# A nanobody against an archaeal DUF5615 protein

We began with a nanobody modelled against a DUF5615 domain-containing protein from a Nitrososphaerota archaeon.

The target: MVRDALIDEDIRGWFINDNRAHLEAYGATYTAGKNGDLPWLDSDDKIATFCKENNCDLFTSDKKSYTNYFDAKIQTIQITKYAFWRDGKRPIFMIRIIS

The starting nanobody: QVQLQESGGGLVQAGGSLRLSCAASGNISSRSTFGWYRQAPGKERELVAGITGNGRTYYADSVKGRFTISRDNAKNTVYLQMNSLKPEDTAVYYCAVYNPLWYTSPGRKEYWGQGTQVTVSS

Co-folded model of the target and the binder:
């Protein structure tokens, strides 16, 4: 089954600014949070639950916050590009649950 | 523009079942997502279940195992099958649809139905 991708609200800008190449292998791509495609995913625990239950990879700049919600085998991959904010730049991680 | 029409609510005894429907009309993207929310008297509206365009789901802990969200894309209709109903499930149930926000696409972000009452008696 083709996996889906979920983009954390904090890196929505990185996603919008033509970083789609990282997402070519995914069936669907969603942004989480009140201003995203899935506004009902508006907390870290809902996001973690959704990704755990739906074969969905999570893209985020905050690896530590989300790894605390995955009590399963996970793979974390740092993407070579950075998201840019007014306060600097942050690495982007893909978090995948390995079944 | 999108219009949502909920149906299937009513009065049911505890332990019973109801099936809510949410028929959507208008221009709906295949990537649009739906949510069922509920609001009991004196409480804030809460998410019950959500479903994506390709069928991925989320359930609130309070309904997991008892409620099932499903989607019929041919009919642009979303369902909430509610089994093993409890008095605490009594609420107005609302359907919502959300436009995708990929690449800052213009348009209204969300549409809401008028709600359908579900009353579960002891």
């Amino acid at each position: 089954m083709v996996r889906d991708a979920l983009i954390d609200e904090d890196i929505r800008g990185w996603f919008i600014n033509d970083n789609r190449a990282h997402l070519e292998a995914y069936g669907a791509t969603y942004t989480a949070g009140k201003n995203g495609d899935l506004p009902w995913l508006d907390s870290d625990d809902k996001i973690a639950t959704f990704c755990k239950e739906n074969n969905c990879d999570l893209f985020t700049s905050d690896k530590k916050s989300y790894t605390n919600y995955f009590d399963a085998k996970i793979q974390t991959i740092q993407i070579t590009k950075y998201a840019f904010w007014r306060d600097g730049k942050r690495p982007i991680f893909m978090i995948r649950i390995i079944s | 523009q999108v219009q949502l029409q909920e149906s299937g609510g009513g009065l049911v005894q505890a332990g019973g079942s109801l099936r809510l429907s949410c028929a959507a009309s208008g221009n709906i993207s295949s990537r649009s997502t739906f949510g069922w929310y509920r609001q009991a008297p004196g409480k804030e509206r809460e998410l019950v279940a959500g479903i994506t365009g390709n069928g991925r789901t989320y359930y609130a802990d309070s309904v997991k195992g008892r409620f099932t969200i499903s989607r019929d894309n041919a009919k642009n209709t979303v369902y909430l099958q509610m089994n093993s109903l409890k008095p605490e499930d009594t609420a107005v149930y609302y359907c919502a649809v959300y436009n995708p926000l990929w690449y800052t696409s213009p348009g209204r972000k969300e549409y809401w139905g008028q709600g359908t009452q579900v009353t579960v008696s002891s």

Numbering runs sequentially along each chain, without an antibody scheme. Every structure and every shift in binding here was predicted, and none was measured.

The nanobody sat across a target loop containing Leu38, Pro39 and Trp40. Its CDR2 reached the target's Asp4, Tyr30 and a helix bearing Phe50, while CDR3 met Asn35, Pro39 and Phe15. From the framework, Leu47 rested on the target's Trp40 and Lys64 formed a salt bridge with Glu53.

A script chose the changes, always in the nanobody. Each design was built on and compared with the baseline, meaning the best design up to then.

## CDR1 and CDR3 at the margins

We start with p.Phe34Leu and p.Tyr103His, at residues that only grazed the target's Trp40 and Ile16, respectively. This design was a poorer predicted binder. His103 found no steady partner, and the nanobody's Tyr58 and Trp102 lost their packing on the target's Thr49 and Phe15. Perhaps the original aromatics helped position their neighbors.

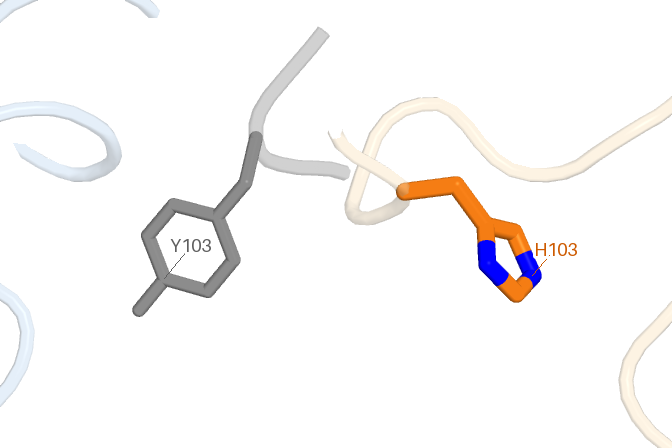
The p.Tyr103His site, with the old nanobody laid onto the new pose, old side chain gray and new orange, and no target residue (blue in other close-ups) near enough to draw. Dashes in these pictures mark polar contacts in a single prediction; a bond that most other predictions lack is treated as absent in the text.

Next came p.Arg31His, p.Phe34Leu and p.Gly35Pro. Arg31 had brushed the target's Thr29 and Asp37, and the other two its Trp40. The result was inferior by the score. Pro35 packed on Trp40 and the nanobody's Tyr58 gained contacts, but its Thr52 came off Trp40. Proline may have strained the backbone, though both designs so far also shared Leu34.

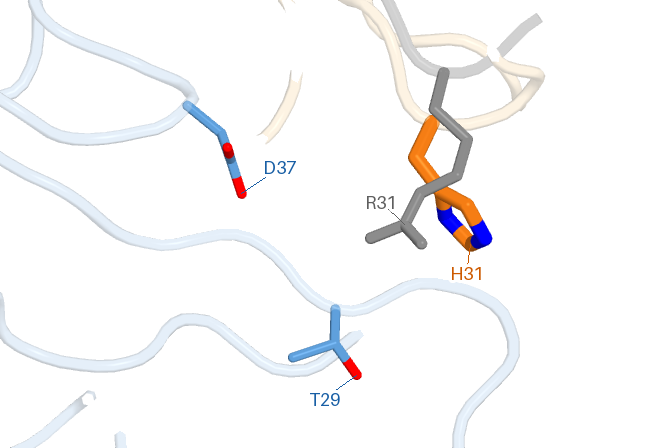
The p.Arg31His change beside target Thr29 and Asp37.

## Around the target's Trp40 and Phe15

With p.Tyr58Arg and p.Pro100Leu, we replaced a tyrosine lying against the target's Trp40, Lys46 and Thr49, and a proline just touching Asp37. Predicted binding weakened sharply, and no reliable pose emerged. Arginine may have been a poor substitute for a ring there, especially near the positive Lys46.

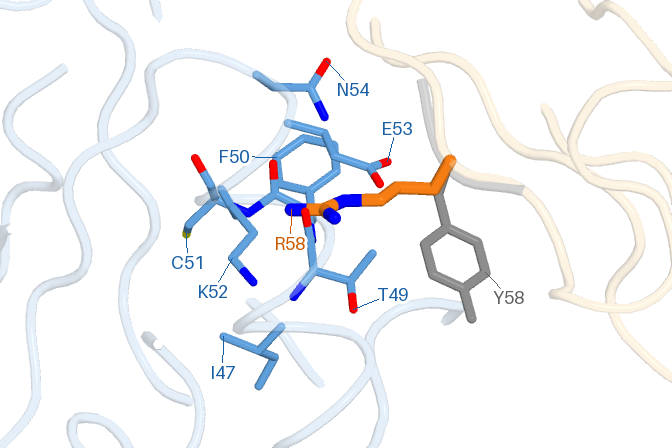
The p.Tyr58Arg variant laid onto the earlier pose, near target Thr49, Phe50 and Glu53.

Another design combined p.Ile51Leu, p.Leu101Ile and p.Tyr103Ile. Leu101 had packed on the target's Asn35, while Ile51 and Tyr103 skimmed Trp40 and Ile16. It was a far poorer predicted binder and could not be placed with confidence. Those modest contacts did not explain so large a drop.

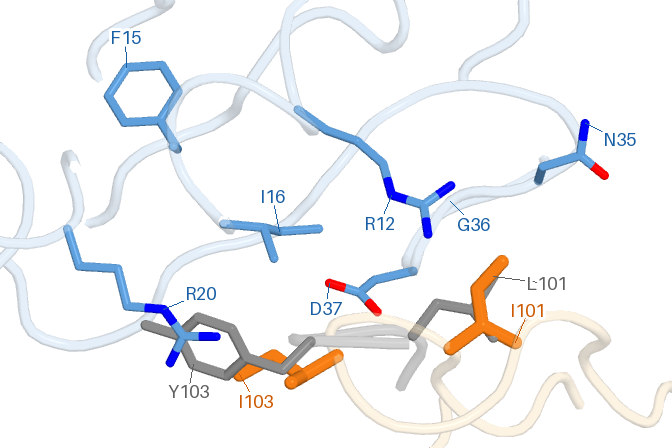
The p.Leu101Ile and p.Tyr103Ile changes among target Phe15, Ile16 and Asn35.

Then p.Tyr98Gly and p.Tyr103Trp altered one tyrosine resting on the target's Pro39 and Trp40 and another at the edge of Ile16. By the score, this was greatly inferior, with an uncertain pose. Glycine offers no side chain for packing and may have loosened CDR3, although the bulkier Trp103 could also have contributed.

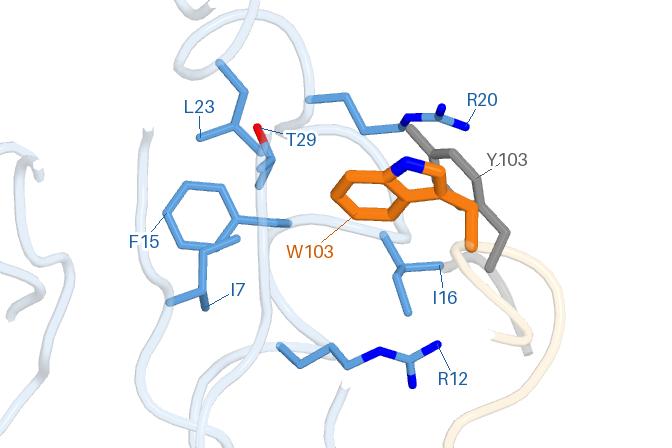
The p.Tyr103Trp change near target Arg12, Phe15 and Ile16.

The pair p.Gly50Leu and p.Trp102Gln changed a glycine in faint contact with the target's Trp40 and a tryptophan packed on Phe15. It was predicted to weaken binding greatly, leaving no dependable complex. Leucine might have crowded Trp40, while glutamine gave up an aromatic surface.

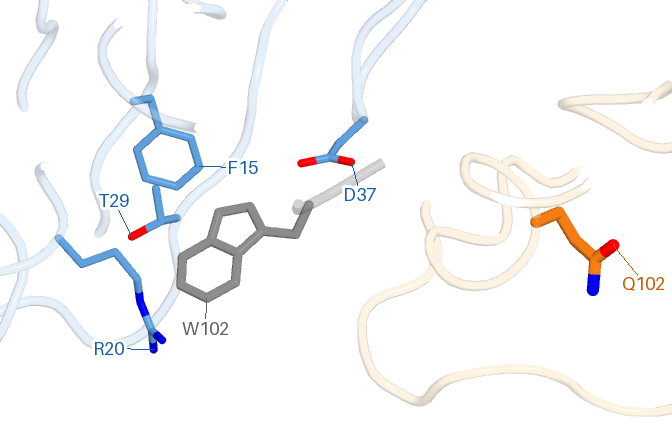
The p.Trp102Gln variant laid onto the earlier pose, near target Phe15 and Arg20.

Consider now p.Arg31Asn, p.Gly50Phe and p.Asn99Arg. Arg31 had lightly met the target's Thr29 and Asp37, Gly50 had grazed Trp40, and Asn99 had no regular partner. This was a much poorer predicted binder, without a convincing pose. Possibly the glycine's contribution was the room it left for Trp40.

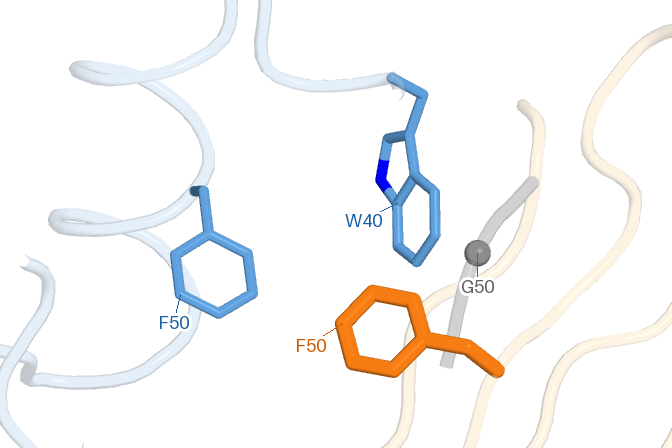
The p.Gly50Phe change beside target Trp40 and Phe50.

In CDR2 we then had p.Arg56Tyr and p.Tyr58Lys. Arg56 had formed a salt bridge with the target's Asp4 and leaned on its Phe50 and Asn54; Tyr58 had covered Trp40, Lys46 and Thr49. The score placed this design far below the baseline, and its position was unresolved. Again a positive side chain had replaced Tyr58, a plausible cause, though the salt bridging arginine was gone too.

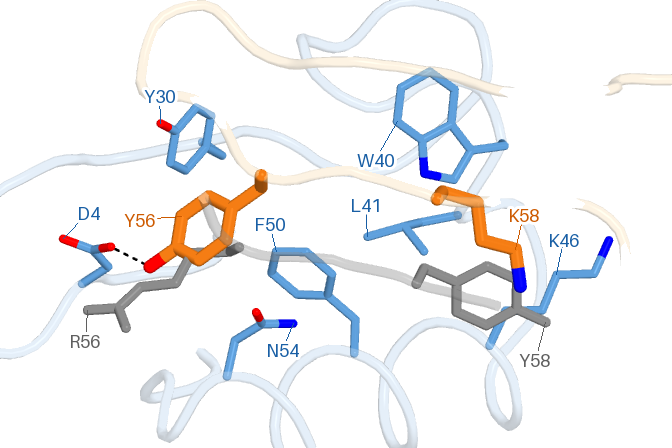
The p.Arg56Tyr and p.Tyr58Lys changes facing target Asp4, Trp40, Lys46 and Phe50.

With p.Gly50Val and p.Leu101Arg, the old residues were the glycine grazing the target's Trp40 and the leucine against Asn35. Predicted binding fell steeply, and no trustworthy pose remained. Even valine may have been too large at position 50, or Arg101 may have been repelled by the target's nearby Arg12.

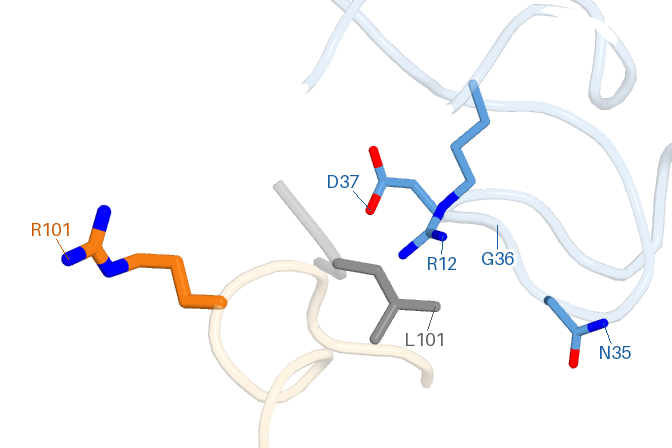
The p.Leu101Arg variant laid onto the earlier pose, near target Arg12, Asn35 and Asp37.

## CDR2 and the target's Asp4

Now take p.Asn54His and p.Thr57Ser. The nanobody's Asn54 had hydrogen-bonded to the target's Asp4 and Tyr30, and Thr57 had a backbone hydrogen bond with the target's own Asn54. The design was far inferior by the score, and its placement was doubtful. A rigid histidine ring may have failed to reproduce the amide's bonding geometry.

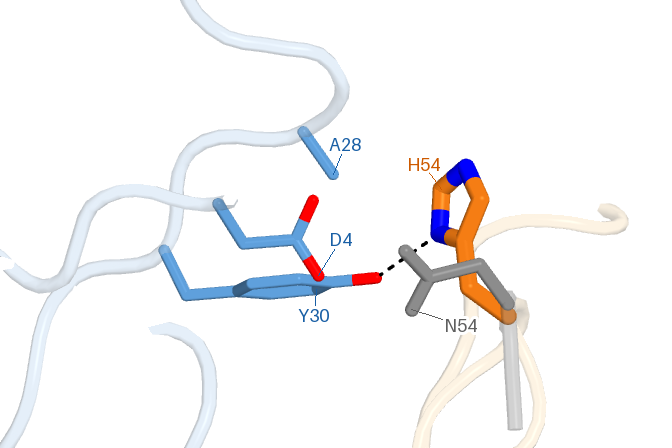
The p.Asn54His change beside target Asp4, Ala28 and Tyr30.

The following design carried p.Thr33Ser, p.Asn54Arg and p.Leu101Ile. Thr33 had bonded to the backbone of the target's Asp37 and packed on Leu38, the nanobody's Asn54 had bonded to Asp4 and Tyr30, and Leu101 had met Asn35. It was a better predicted binder, and all three changes entered the baseline.

Arg54 formed a salt bridge with the target's Asp4 and lay along Gly27 and Ala28. Ser33 kept the Asp37 bond and added one to Trp40. Ile101 packed on Arg12, Asn35 and Gly36 and made a backbone bond with Asp37, though the nanobody's Trp102 left Phe15. Pairing a long positive side chain with the acidic Asp4 was a plausible gain, but no change was isolated. Ile101 had also appeared in a design that fared badly, so context evidently mattered.

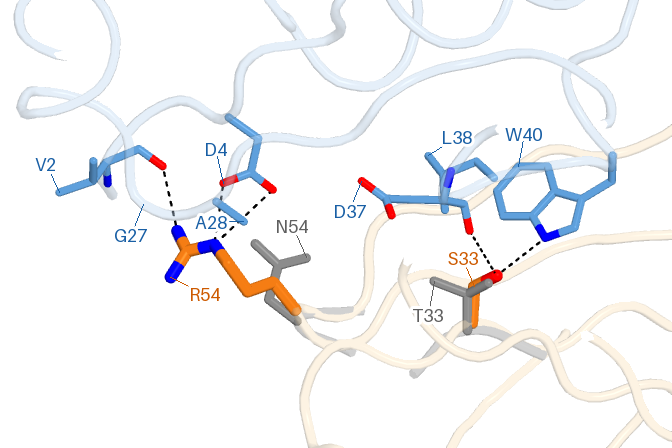
The p.Asn54Arg and p.Thr33Ser changes with target Asp4, Gly27, Asp37 and Trp40.

On that baseline came p.Ser33Ile and p.Ile51Tyr. Ser33 had hydrogen-bonded to the target's Asp37 and Trp40, and Ile51 had only skimmed Trp40. The pair was predicted to weaken binding severely, with no credible pose. Isoleucine lacks the hydroxyl shared by serine and threonine, and the tyrosine may have disturbed the base of CDR2.

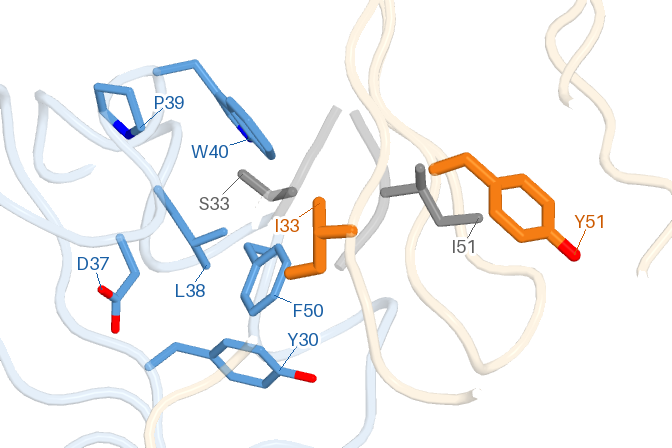
The p.Ser33Ile and p.Ile51Tyr changes around target Tyr30, Asp37 and Trp40.

Next were p.Gly53Ser and p.Arg56Leu. Gly53 had brushed the target's Tyr30, while Arg56 had packed on its Asp4, Phe50 and Asn54 and formed a salt bridge with Asp4. This design was superior by the score, and both changes were carried forward.

Ser53 still only brushed Tyr30. Leu56 kept the packing without the charge, and the nanobody's Tyr58 gained the target's Leu41 and Phe50, although Ser33 lost Trp40 and Ile101 lost Arg12. With Arg54 already pairing with Asp4, a hydrophobic neighbor may have suited Phe50 better. Serine's share remained unknown.

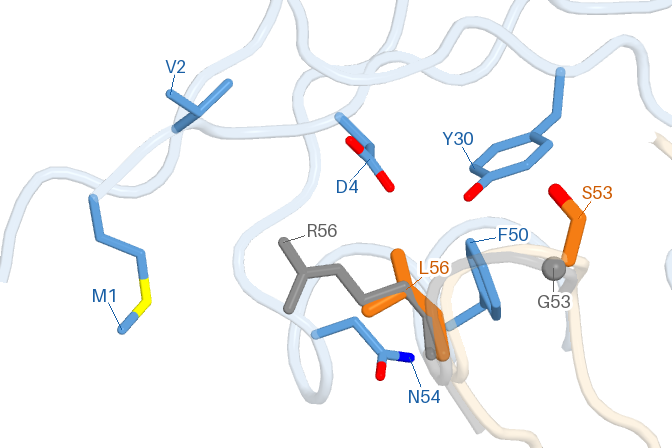
The p.Arg56Leu and p.Gly53Ser changes near target Asp4, Tyr30, Phe50 and Asn54.

Then p.Arg31Lys and p.Leu56Ile replaced an arginine grazing the target's Thr29 and the leucine against its Asp4, Phe50 and Asn54. We got a far poorer predicted binder. Lys31 bonded to the backbone of the target's Gly27, but Ile56 missed Asp4, and the nanobody's Phe34 and Thr52 lost a backbone bond and packing, respectively, with Trp40. Branching nearer the backbone may have shifted CDR2, or Lys31 may have tugged the nanobody aside.

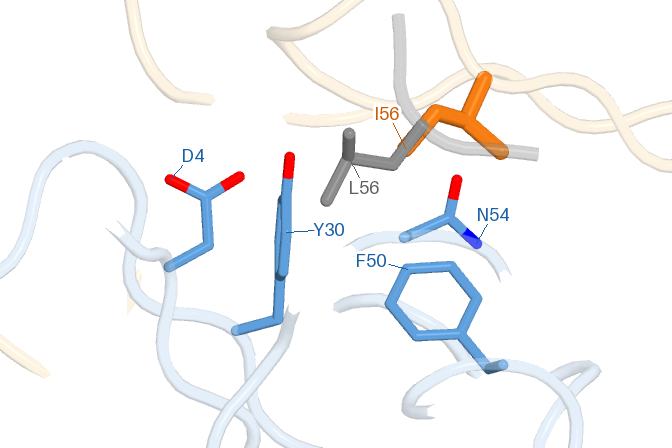
The p.Leu56Ile change beside target Asp4, Phe50 and Asn54.

The same two residues, with the same partners, were changed by p.Arg31Asn and p.Leu56Phe. Binding was predicted to weaken. Asn31 held no steady contact, and Phe56 added the target's Tyr30. However, the nanobody's Tyr58 came off Phe50, Arg54 packed less on Asp4, and Phe34 lost its Trp40 bond. The larger ring may have displaced its neighbors.

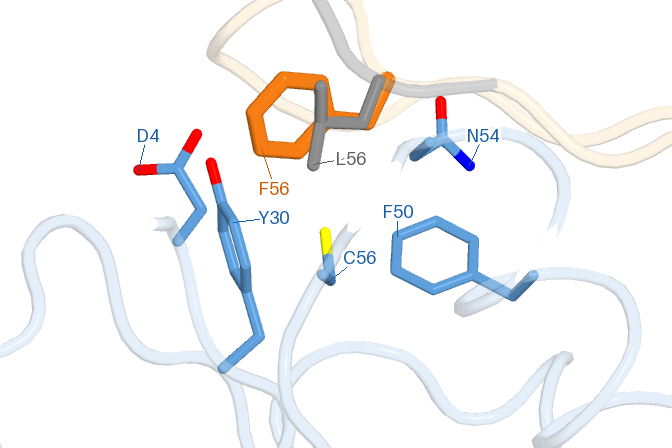
The p.Leu56Phe change among target Asp4, Tyr30, Phe50 and Asn54.

We turn to p.Arg54Lys, p.Thr57Gly and p.Tyr98Phe. Arg54 had paired with the target's Asp4 and lain on Gly27 and Ala28, Thr57 had bonded to the target's Asn54, and Tyr98 had covered Pro39 and Trp40. This combination was far inferior by the score. Phe98 retained its packing and added Asp37. Lys54 kept the salt bridge but lost Gly27 and Ala28, while Gly57 lost its bond. Charge alone apparently was not enough, and glycine may have loosened CDR2.

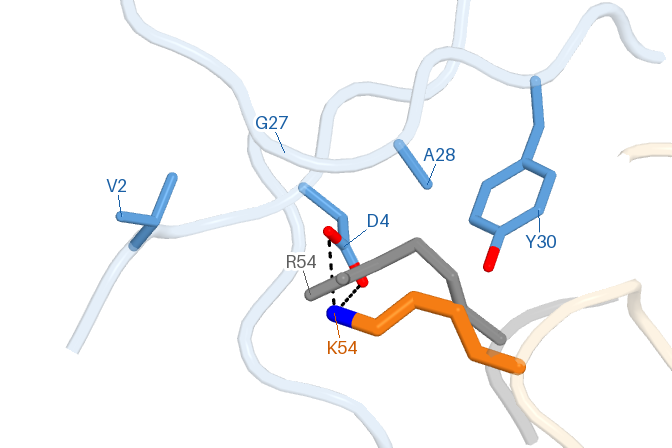
The p.Arg54Lys change near target Asp4, Gly27 and Ala28.

## Along the target's Pro39 and Trp40 loop

With p.Arg31Ser and p.Tyr98Ile, we changed the arginine skimming the target's Thr29 and the tyrosine over Pro39 and Trp40. By the score it was about level, and the baseline stayed. Ser31 had no steady partner, and Ile98 kept only Pro39. The nanobody's Ile101 and Lys109 gained contacts with the target's Asp37 and Gly36, perhaps compensating. Neither old side chain seemed indispensable.

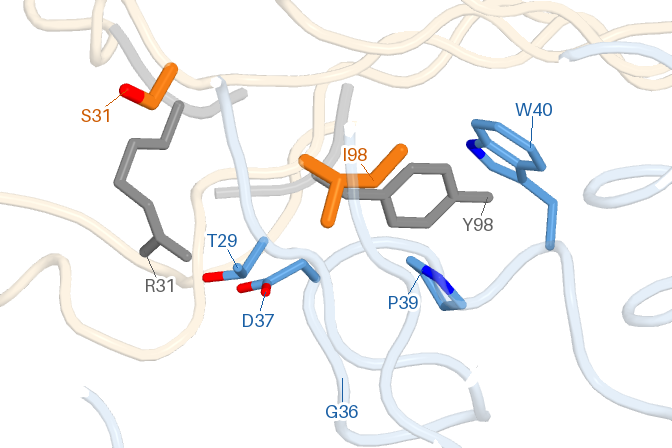
The p.Tyr98Ile and p.Arg31Ser changes near target Thr29, Pro39 and Trp40.

Another pair, p.Gly50Arg and p.Leu56Val, altered the glycine beside the target's Trp40 and the leucine on its Asp4, Phe50 and Asn54. It was a much poorer predicted binder, lacking any settled pose. Arginine probably overfilled the space by Trp40, and valine may have been too short to stand in for leucine.

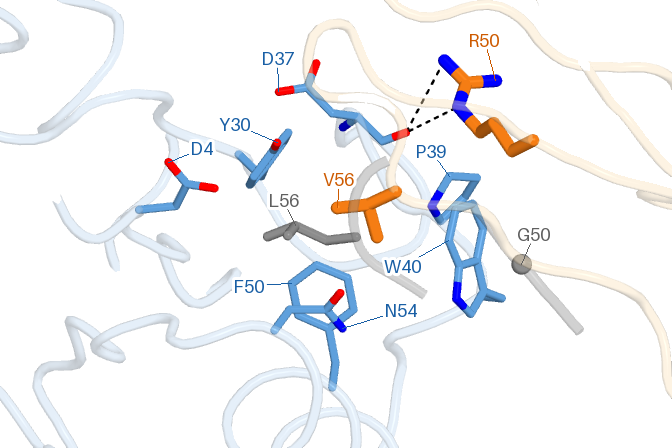
The p.Leu56Val and p.Gly50Arg changes facing target Asp4, Trp40 and Phe50.

Then came p.Gly35Tyr, p.Gly50Met and p.Thr52Leu. Both glycines had grazed the target's Trp40, while Thr52 had hydrogen-bonded to Tyr30 and nestled among Tyr30, Leu38, Trp40 and Phe50. Together they were predicted to weaken binding drastically, and the complex could not be modelled reliably. All three added bulk around Trp40, and leucine removed a hydroxyl, so crowding or lost bonding could explain it.

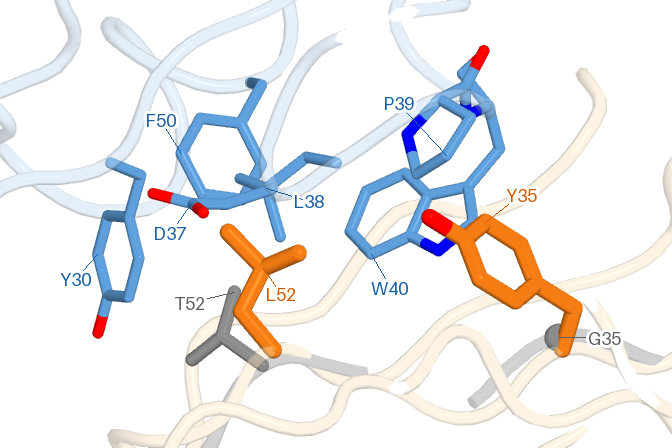
The p.Thr52Leu and p.Gly35Tyr variant laid onto the earlier pose, around target Tyr30, Leu38 and Trp40.

## What this target wants

The best design carried p.Thr33Ser, p.Gly53Ser, p.Asn54Arg, p.Arg56Leu and p.Leu101Ile. It was a far better predicted binder than the start, with a confidently modelled interface.

Its sequence: QVQLQESGGGLVQAGGSLRLSCAASGNISSRSSFGWYRQAPGKERELVAGITSRGLTYYADSVKGRFTISRDNAKNTVYLQMNSLKPEDTAVYYCAVYNPIWYTSPGRKEYWGQGTQVTVSS

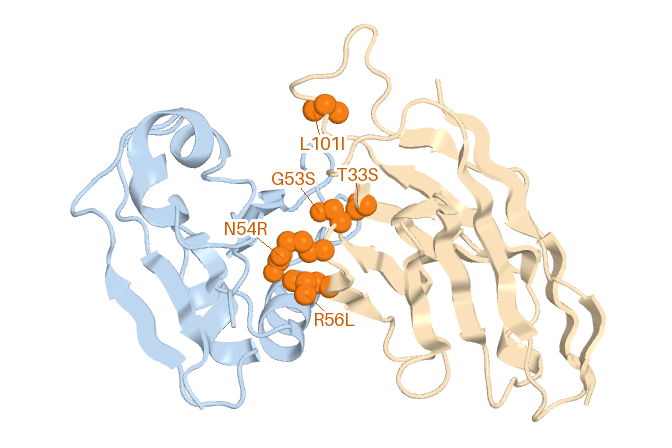
The final complex, with the target pale blue, the nanobody pale orange and side chains differing from the start as orange spheres.

The predictions favored a close fit around the target's Trp40, supplied by the nanobody's Leu47, Thr52, Tyr58 and Tyr98 and the backbone of Phe34. They favored small hydroxyl side chains at nanobody positions 33 and 52 for bonding to the target's Asp37 and Tyr30, arginine at 54 for Asp4, and leucine at 56 with tyrosine at 58 against Phe50. Isoleucine seemed tolerable at 98. At the margins, the nanobody's Thr57 bonded to the target's Asn54, Lys64 paired with Glu53, and Trp102 covered Phe15 and Ile16.

Because changes always came in groups, the cautions remain inferences. The predictions argued against any side chain in place of the nanobody's Gly50, bulk at 35, a positive charge at 58, and isoleucine, valine or an aromatic ring at 56. Above all, they favored pairing with the target's Asp4, covering its Phe50 and leaving room for its Trp40.